Scientist: This site on an Actinomycetes N-acetyltransferase domain-containing protein mixes hydrophobic strand residues with polar loops and charged helices. How does a binder cover the greasy parts while accommodating their polar neighbours?

The target is: MIEVRRAGPDDGDALGEIHAAAWEAAYAPFFEPGFAARAVRDRRTRWHRRIEEGTGTILLAVLDSRPLALSLVLPSSTRPGLAEIYSFYGHPDGWGSGAAAALMTGTLRCLREDGFARVHLWTLRGTPRSRRFYTKCGFTETGAVRTHDFGDGNPLDQVEYERAC

The starting 85-residue minibinder is: GIEFEAESGILTEEEKKELAEKYRSYYENEKGFKVSRAYVKQLSDTSALVVMTVTDQDGEQLTLLLKLVFEDGKYKLAKARLYSP

The two are predicted to dock like this:
């Protein structure tokens, strides 16, 4: 049974574990190992504050009492009515379980309830697993590209995907 | 801080534009940000979110979210968060 719910005050450690494990598995190979280790550590520890701040909406997918996927959504700064999936991460232990797909379904429902018509996201060009997942979830690549420097002086290309909520 | 008087906690479209411009002007003039876009999303009868696109010293575009609460006839800043790409 997969439950999708909003994160509460006690979920900070679970969110941190999901983010750190997923980021390490998907993104660490793009970076020097020392930088990657610090980046993983930073992502593990940021979620208690994010919950308290309440500026974004944070969701969890929980399989048999274990949180295995997270999303963070914001209103997009480009226009009203567009939302952004700022973060979407599945714990490697939950890959293939349906947790990420259930989380996406719950995320889109939450965005519709909050009055958003469309949603977009940015993902690294070099992460084909993630890009296939978003395509399977009904997103279409818009053709927009940007670069982002994660703080190591080596910018990486990100590509944009969009869909109706 | 910025205080914005309103008829009620539910903002009209004109009040949303005024509120967004007040925060844009403040962040440009008093905080030194370059703001390319600002708008307001109503969250509840007593809360709203100011959404801004800002540019940092390195030219990177960031999203600034300001959660405001309505109390005693005024909207006031409660929380702020800067989101990077």
């Amino acid at each position: 049974m997969i439950e999708v719910r909003r994160a509460g005050p006690d979920d900070g450690d679970a969110l941190g574990e999901i983010h750190a494990a997923a980021w390490e598995a998907a993104y660490a190979p793009f970076f020097e190992p020392g930088f990657a280790a610090r980046a993983v550590r930073d992502r593990r520890t940021r979620w208690h504050r994010r919950i308290e701040e309440g500026t974004g909406t944070i969701l969890l997918a929980v399989l048999d009492s274990r949180p295995l996927a997270l999303s963070l959504v914001l209103p997009s700064s480009t226009r009203p009515g567009l939302a952004e999936i700022y973060s979407f991460y599945g714990h490697p232990d939950g890959w293939g379980s349906g947790a990420a797909a259930a989380l996406m379904t719950g995320t889109l429902r939450c965005l519709r309830e909050d009055g958003f018509a469309r949603v977009h996201l940015w993902t690294l060009r070099g992460t084909p697993r993630s890009r296939r997942f978003y395509t399977k979830c009904g997103f279409t690549e818009t053709g927009a590209v940007r670069t982002h420097d994660f703080g190591d002086g080596n910018p990486l290309d990100q590509v944009e995907y969009e869909r109706a909520c | 801080g910025i205080e914005f008087e309103a008829e009620s906690g539910i903002l009209t479209e004109e009040e949303k534009k005024e509120l967004a411009e007040k925060y844009r002007s403040y962040y440009e003039n008093e905080k030194g940000f370059k703001v390319s876009r600002a708008y307001v999303k109503q969250l509840s009868d007593t809360s709203a979110l100011v959404v801004m696109t800002v540019t940092d010293q390195d030219g990177e575009q960031l999203t600034l979210l300001l959660k405001l609460v309505f109390e005693d006839g005024k909207y006031k800043l409660a929380k702020a968060r800067l989101y990077s790409p």

Colleague: We can compare substitutions against the best design so far, the baseline. Every structure and binding outcome here is computed, not measured.

Scientist: Binder Thr53, on strand 2, hydrogen-bonds to the side chain and backbone of target Ser77. Would Thr53Ala make the complex more or less stable?

Colleague: Far more stable, by prediction, so it becomes the baseline. Alanine still touches Ser77, though both bonds disappear, as does one from binder Glu60 to target His148. A smaller side chain probably lets this loop settle more comfortably.

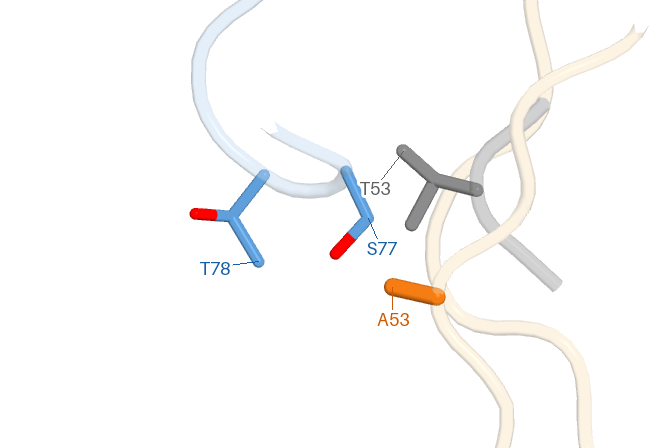
Thr53Ala beside target Ser77 and Thr78, with the old side chain gray, the new one orange and target residues blue. Throughout, dashed lines are the polar contacts of just the one model drawn; the description keeps to bonds found in a majority of the models.

Scientist: Binder Tyr39 bonds to target Ser76's backbone and lies against Ser76, Ser77 and Pro80. Binder Leu62 grazes target Tyr86, and Arg81 forms a salt bridge with target Glu53. Does Tyr39Asn/Leu62Phe/Arg81Ala compromise binding?

Colleague: Yes, predicted binding falls sharply. Asn39 keeps the bond but packs only against Pro80, Phe62 finds no steady partner, and Ala81 touches target Glu53 and Thr55. Losing the tyrosine ring may matter, but this step cannot separate the three.

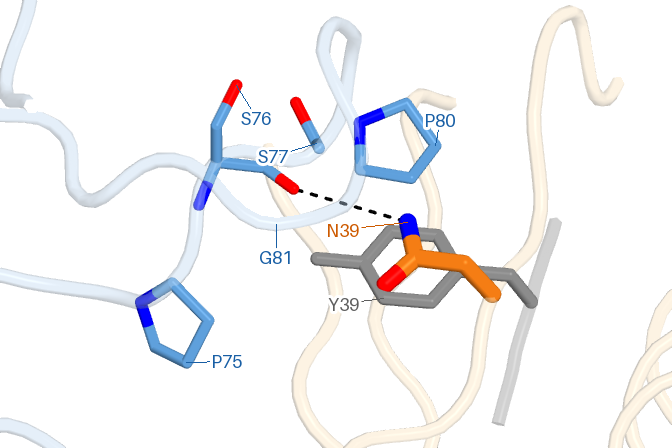
Tyr39Asn near target Ser76, Ser77 and Pro80.

Scientist: I only have budget for improvements. Binder Arg37 touches target Pro80, Leu49 brushes target Thr55 and Pro75, and Leu65 rests on Thr55. Does Arg37Lys/Leu49Arg/Leu65Phe qualify?

Colleague: It doesn't; expected binding drops steeply. No reliable bound arrangement emerges, so contacts cannot explain why. Added charge or bulk where the leucines sit is one possibility.

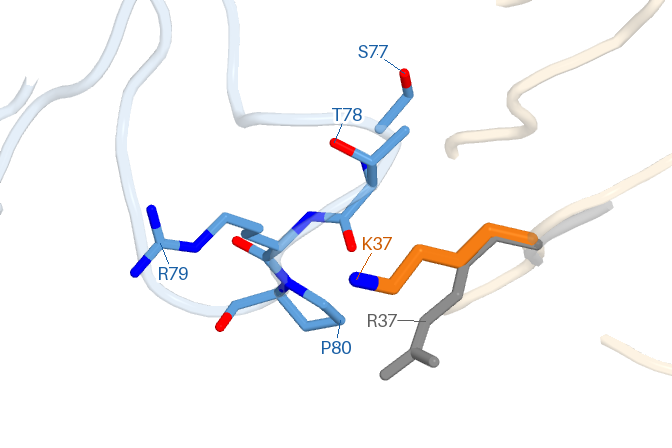
Arg37Lys laid onto the earlier design's pose, near target Thr78 and Pro80.

Scientist: Binder Asp58 and Leu62 skim target Asp149 and Tyr86, respectively. Thr63, on binder strand 3, touches target Leu74, Ser77 and Tyr86, and bonds to Ser77. What would Asp58Trp/Leu62Met/Thr63Ile do to the complex's stability?

Colleague: The modelled complex is far less stable. Trp58 and Met62 remain marginal, while Ile63 keeps the packing without the hydrogen bond. The missing hydroxyl is a plausible cause, though it isn't isolated.

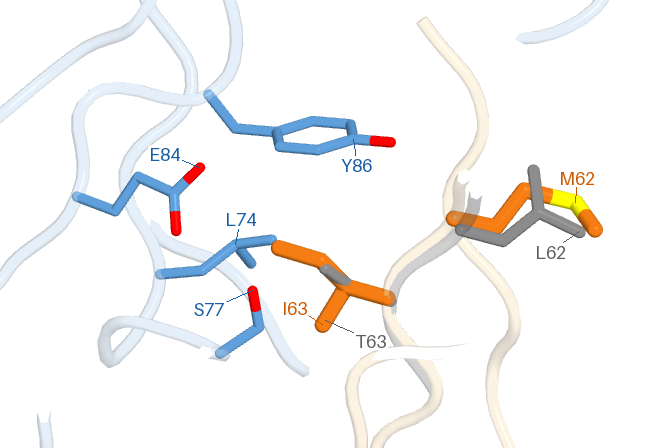
Thr63Ile and Leu62Met near target Leu74, Ser77 and Tyr86.

Scientist: Binder Ala53 sits against target Ser77. Does Ala53Gln compromise binding relative to the baseline?

Colleague: Yes, severely in the prediction, with no dependable placement on the target. Both threonine and glutamine trail alanine, suggesting that space matters more here than hydrogen bonding.

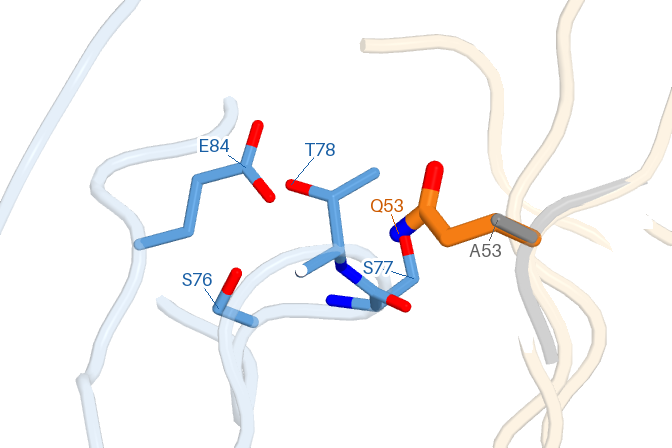
Ala53Gln laid onto the earlier design's pose, near target Ser76, Ser77 and Thr78.

Scientist: Leu49, on binder strand 2, only brushes target Thr55 and Pro75. Does Leu49Glu earn a place in my budget?

Colleague: No, computed binding goes far down. Glutamate brushes the same pair, while target Pro75 loses binder Lys41 and gains Leu65. Those shifts explain little; perhaps a carboxylate sheds water here without a compensating partner.

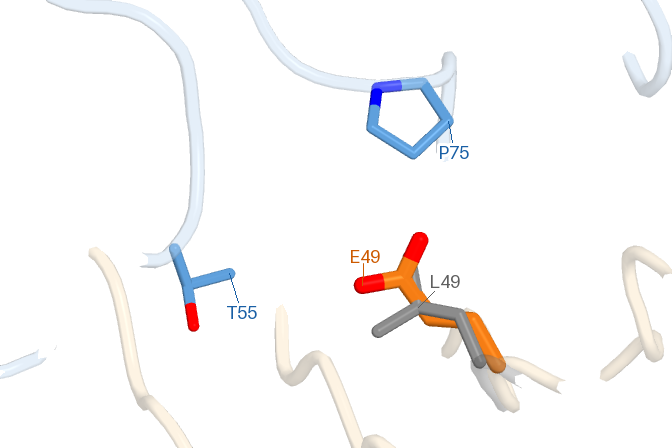
Leu49Glu beside target Thr55 and Pro75.

Scientist: Leu65, on binder strand 3, leans on target Thr55. With Leu65Ser, is the complex more or less stable?

Colleague: Much less stable, as modelled, and its arrangement becomes uncertain. Serine is probably too short and polar to replace leucine's hydrophobic cover.

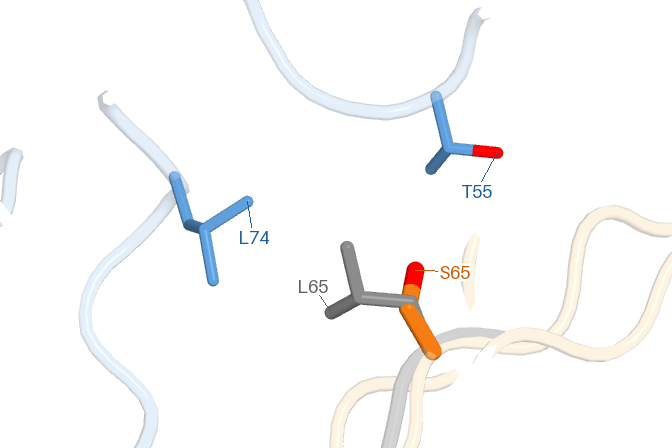
Leu65Ser laid onto the earlier design's pose, near target Thr55 and Leu74.

Scientist: Lys41, on binder strand 1, lies against target Pro75. Does Lys41Phe compromise binding?

Colleague: Yes, predicted binding is weaker, so the baseline stays. The ring touches both Pro75 and target Phe116, which looks chemically reasonable. The contacts don't explain the loss.

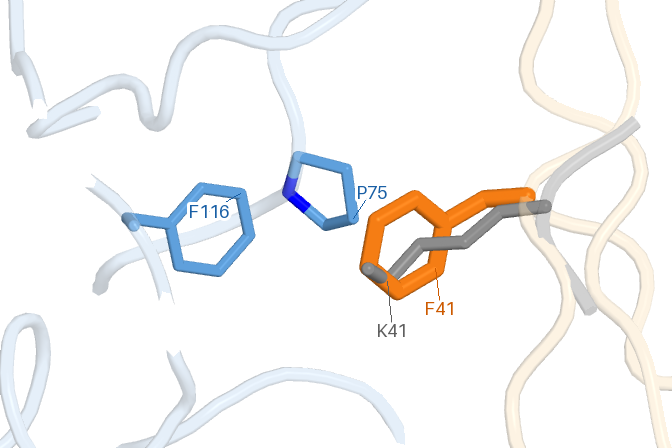
Lys41Phe beside target Pro75 and Phe116.

Scientist: Val51, on binder strand 2, meets target Ser77. Does Val51Met qualify as an improvement?

Colleague: It doesn't; expected binding is far weaker, with no trustworthy bound structure. The longer methionine may crowd a loop that compact valine accommodates.

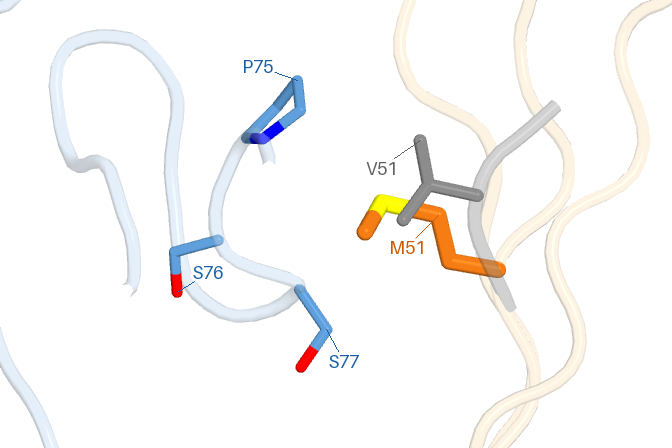
Val51Met near target Pro75, Ser76 and Ser77.

Scientist: Arg81, on binder strand 4, still has its salt bridge to target Glu53. Would Arg81Ala alone raise or lower the complex's stability?

Colleague: Predicted stability rises, and this step is carried forward. Alanine retains contact with Glu53, and binder Leu65 now reaches target Leu74. Removing bulk, or positive charge near the target's helical arginines, may outweigh the bridge. The earlier triple's loss therefore probably involves Tyr39Asn, Leu62Phe or both.

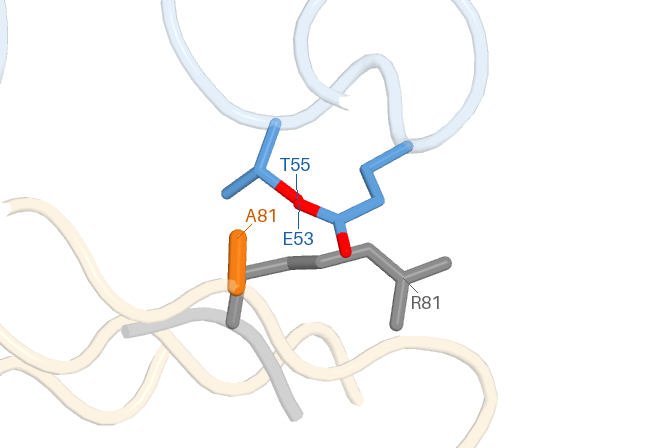
Arg81Ala beside target Glu53 and Thr55.

Scientist: Binder Ala53 and Ala81 touch target Ser77 and Glu53, respectively. Binder Tyr83 nestles among target Arg50, Leu72, Leu74 and Tyr86, bonding to Gly56's backbone and, through its own backbone, to Tyr86. Does Ala53Leu/Ala81Leu/Tyr83Phe hurt binding?

Colleague: Yes, the computed loss is large, and the binder cannot be placed reliably. Leu53 may crowd the loop, and Phe83 lacks a hydrogen-bonding hydroxyl, but no single substitution can be blamed.

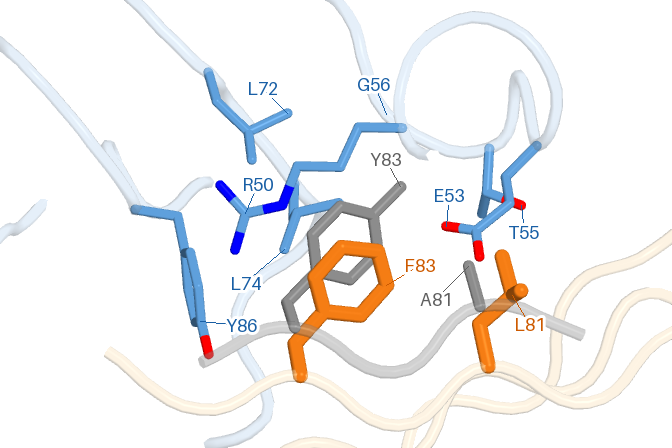
Tyr83Phe and Ala81Leu among target Arg50, Glu53, Gly56, Leu72, Leu74 and Tyr86.

Scientist: Binder Tyr39 bonds to target Ser76 and covers Pro80, Glu60 skims target His148, Asp149 and Phe150, and Lys79 bonds to target Glu53's backbone. Is Tyr39Ser/Glu60Trp/Lys79Arg worth funding?

Colleague: No, predicted binding falls a long way. Trp60 touches target Asp149 and Gly151, and Arg79 adds a bond to target Glu52's backbone. However, Ser39 loses Ser76, and binder Gln61 and Ser84 lose bonds to target Thr147 and Arg46, respectively. Those losses may outweigh the gains.

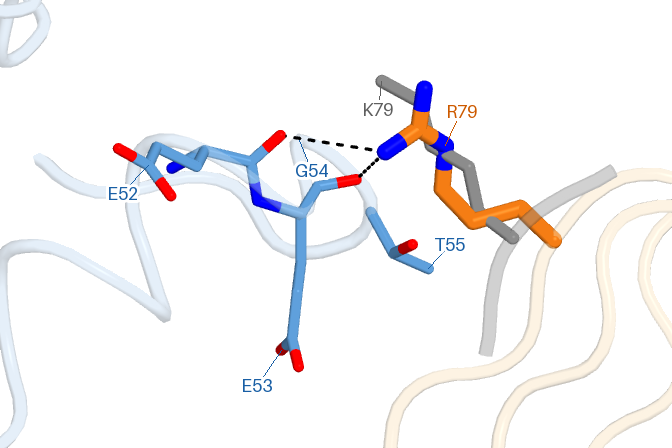
Lys79Arg near target Glu52 and Glu53.

Scientist: Binder Lys41 touches target Pro75, Leu65 covers target Thr55 and Leu74, and Lys79 holds target Glu53's backbone. Would Lys41Leu/Leu65Gly/Lys79Gly leave the complex more or less stable?

Colleague: Far less stable in the prediction, with no credible docking. Glycines remove packing surface and tend to loosen strands, and either effect could contribute.

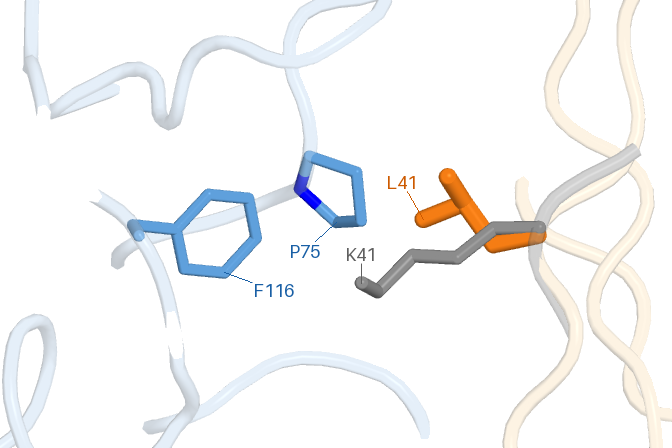
Lys41Leu laid onto the earlier design's pose, near target Pro75 and Phe116.

Scientist: Binder Arg37 rests on target Thr78 and Pro80, Leu49 meets target Pro75, and Glu60 still skims the target around Asp149. Does Arg37Asn/Leu49Trp/Glu60Ile compromise binding?

Colleague: No, it's a predicted improvement, and all three join the baseline. Asn37 bonds to target Ser77's backbone, Trp49 spans target Thr55 and Pro75 while bonding to Thr55, and Ile60 touches Asp149. Binder Lys79 loses its bond. Tryptophan's broad ring and NH plausibly suit this partly polar patch, though the credit belongs to the set.

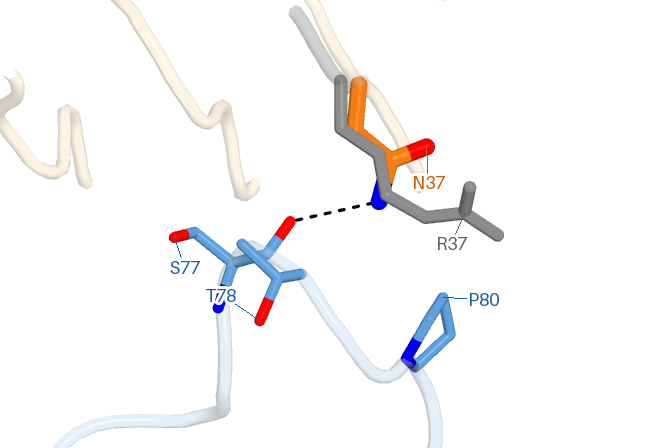
Arg37Asn near target Ser77, Thr78 and Pro80.

Scientist: Binder Lys41 now touches target Phe116, Lys67 meets target Thr55, and Ala80 grazes target Glu53. Does Lys41Ala/Lys67His/Ala80Ile make my budget?

Colleague: It doesn't; modelled binding drops sharply. Ala41 hardly reaches target Pro75, and His67 and Ile80 have no lasting contacts. Binder Trp49 also loses its bond, although Lys79 regains its own. The long lysines at 41 and 67 may supply reach that their replacements lack.

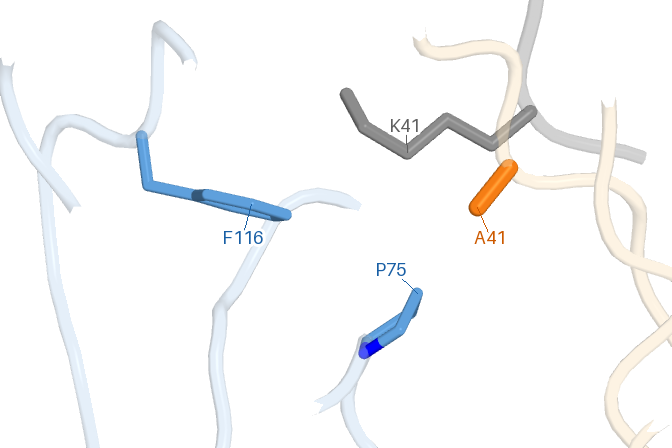
Lys41Ala beside target Pro75 and Phe116.

Scientist: Which design comes out best overall?

Colleague: The one carrying Arg37Asn/Leu49Trp/Thr53Ala/Glu60Ile/Arg81Ala. Its interface is confidently modelled, and its predicted binding is far better than the start's.

Its sequence is: GIEFEAESGILTEEEKKELAEKYRSYYENEKGFKVSNAYVKQLSDTSAWVVMAVTDQDGIQLTLLLKLVFEDGKYKLAKAALYSP

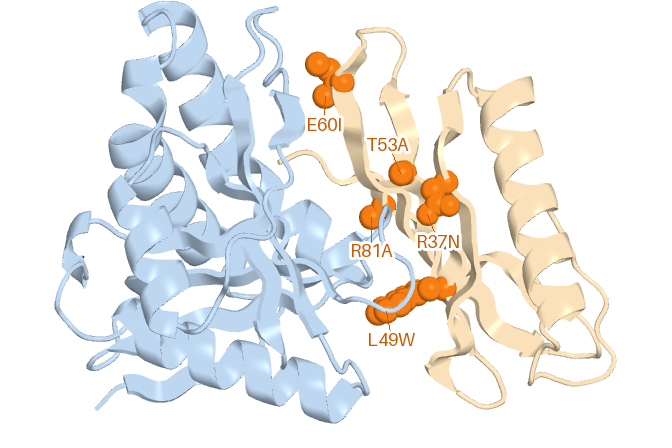
The final complex, with the target pale blue, the binder pale orange and side chains that differ from the start as orange spheres.

Scientist: What does this target want from a binder?

Colleague: The predictions favor a sheet that fits closely around target Ser77, with compact Val51, tiny Ala53 and hydrogen bonds from Asn37 and Thr63. Binder Tyr39 holds the same loop at Ser76. Hydrophobic Trp49 and Leu65 cover target Thr55 and Pro75, while Tyr83 combines hydrogen bonding with aromatic packing against target Leu72, Leu74 and Tyr86. The backbone of binder Ser84 and Pro85 engages the target's helical arginines.

They also favor alanine over arginine at binder position 81 and lysine over phenylalanine at 41. Support for the choices at 37, 39, 60, 63 and 83, and for Trp49, rests on contacts and combined substitutions. The changes they disfavor most clearly are longer side chains at 51 or 53, negative charge at 49 and a small polar residue at 65.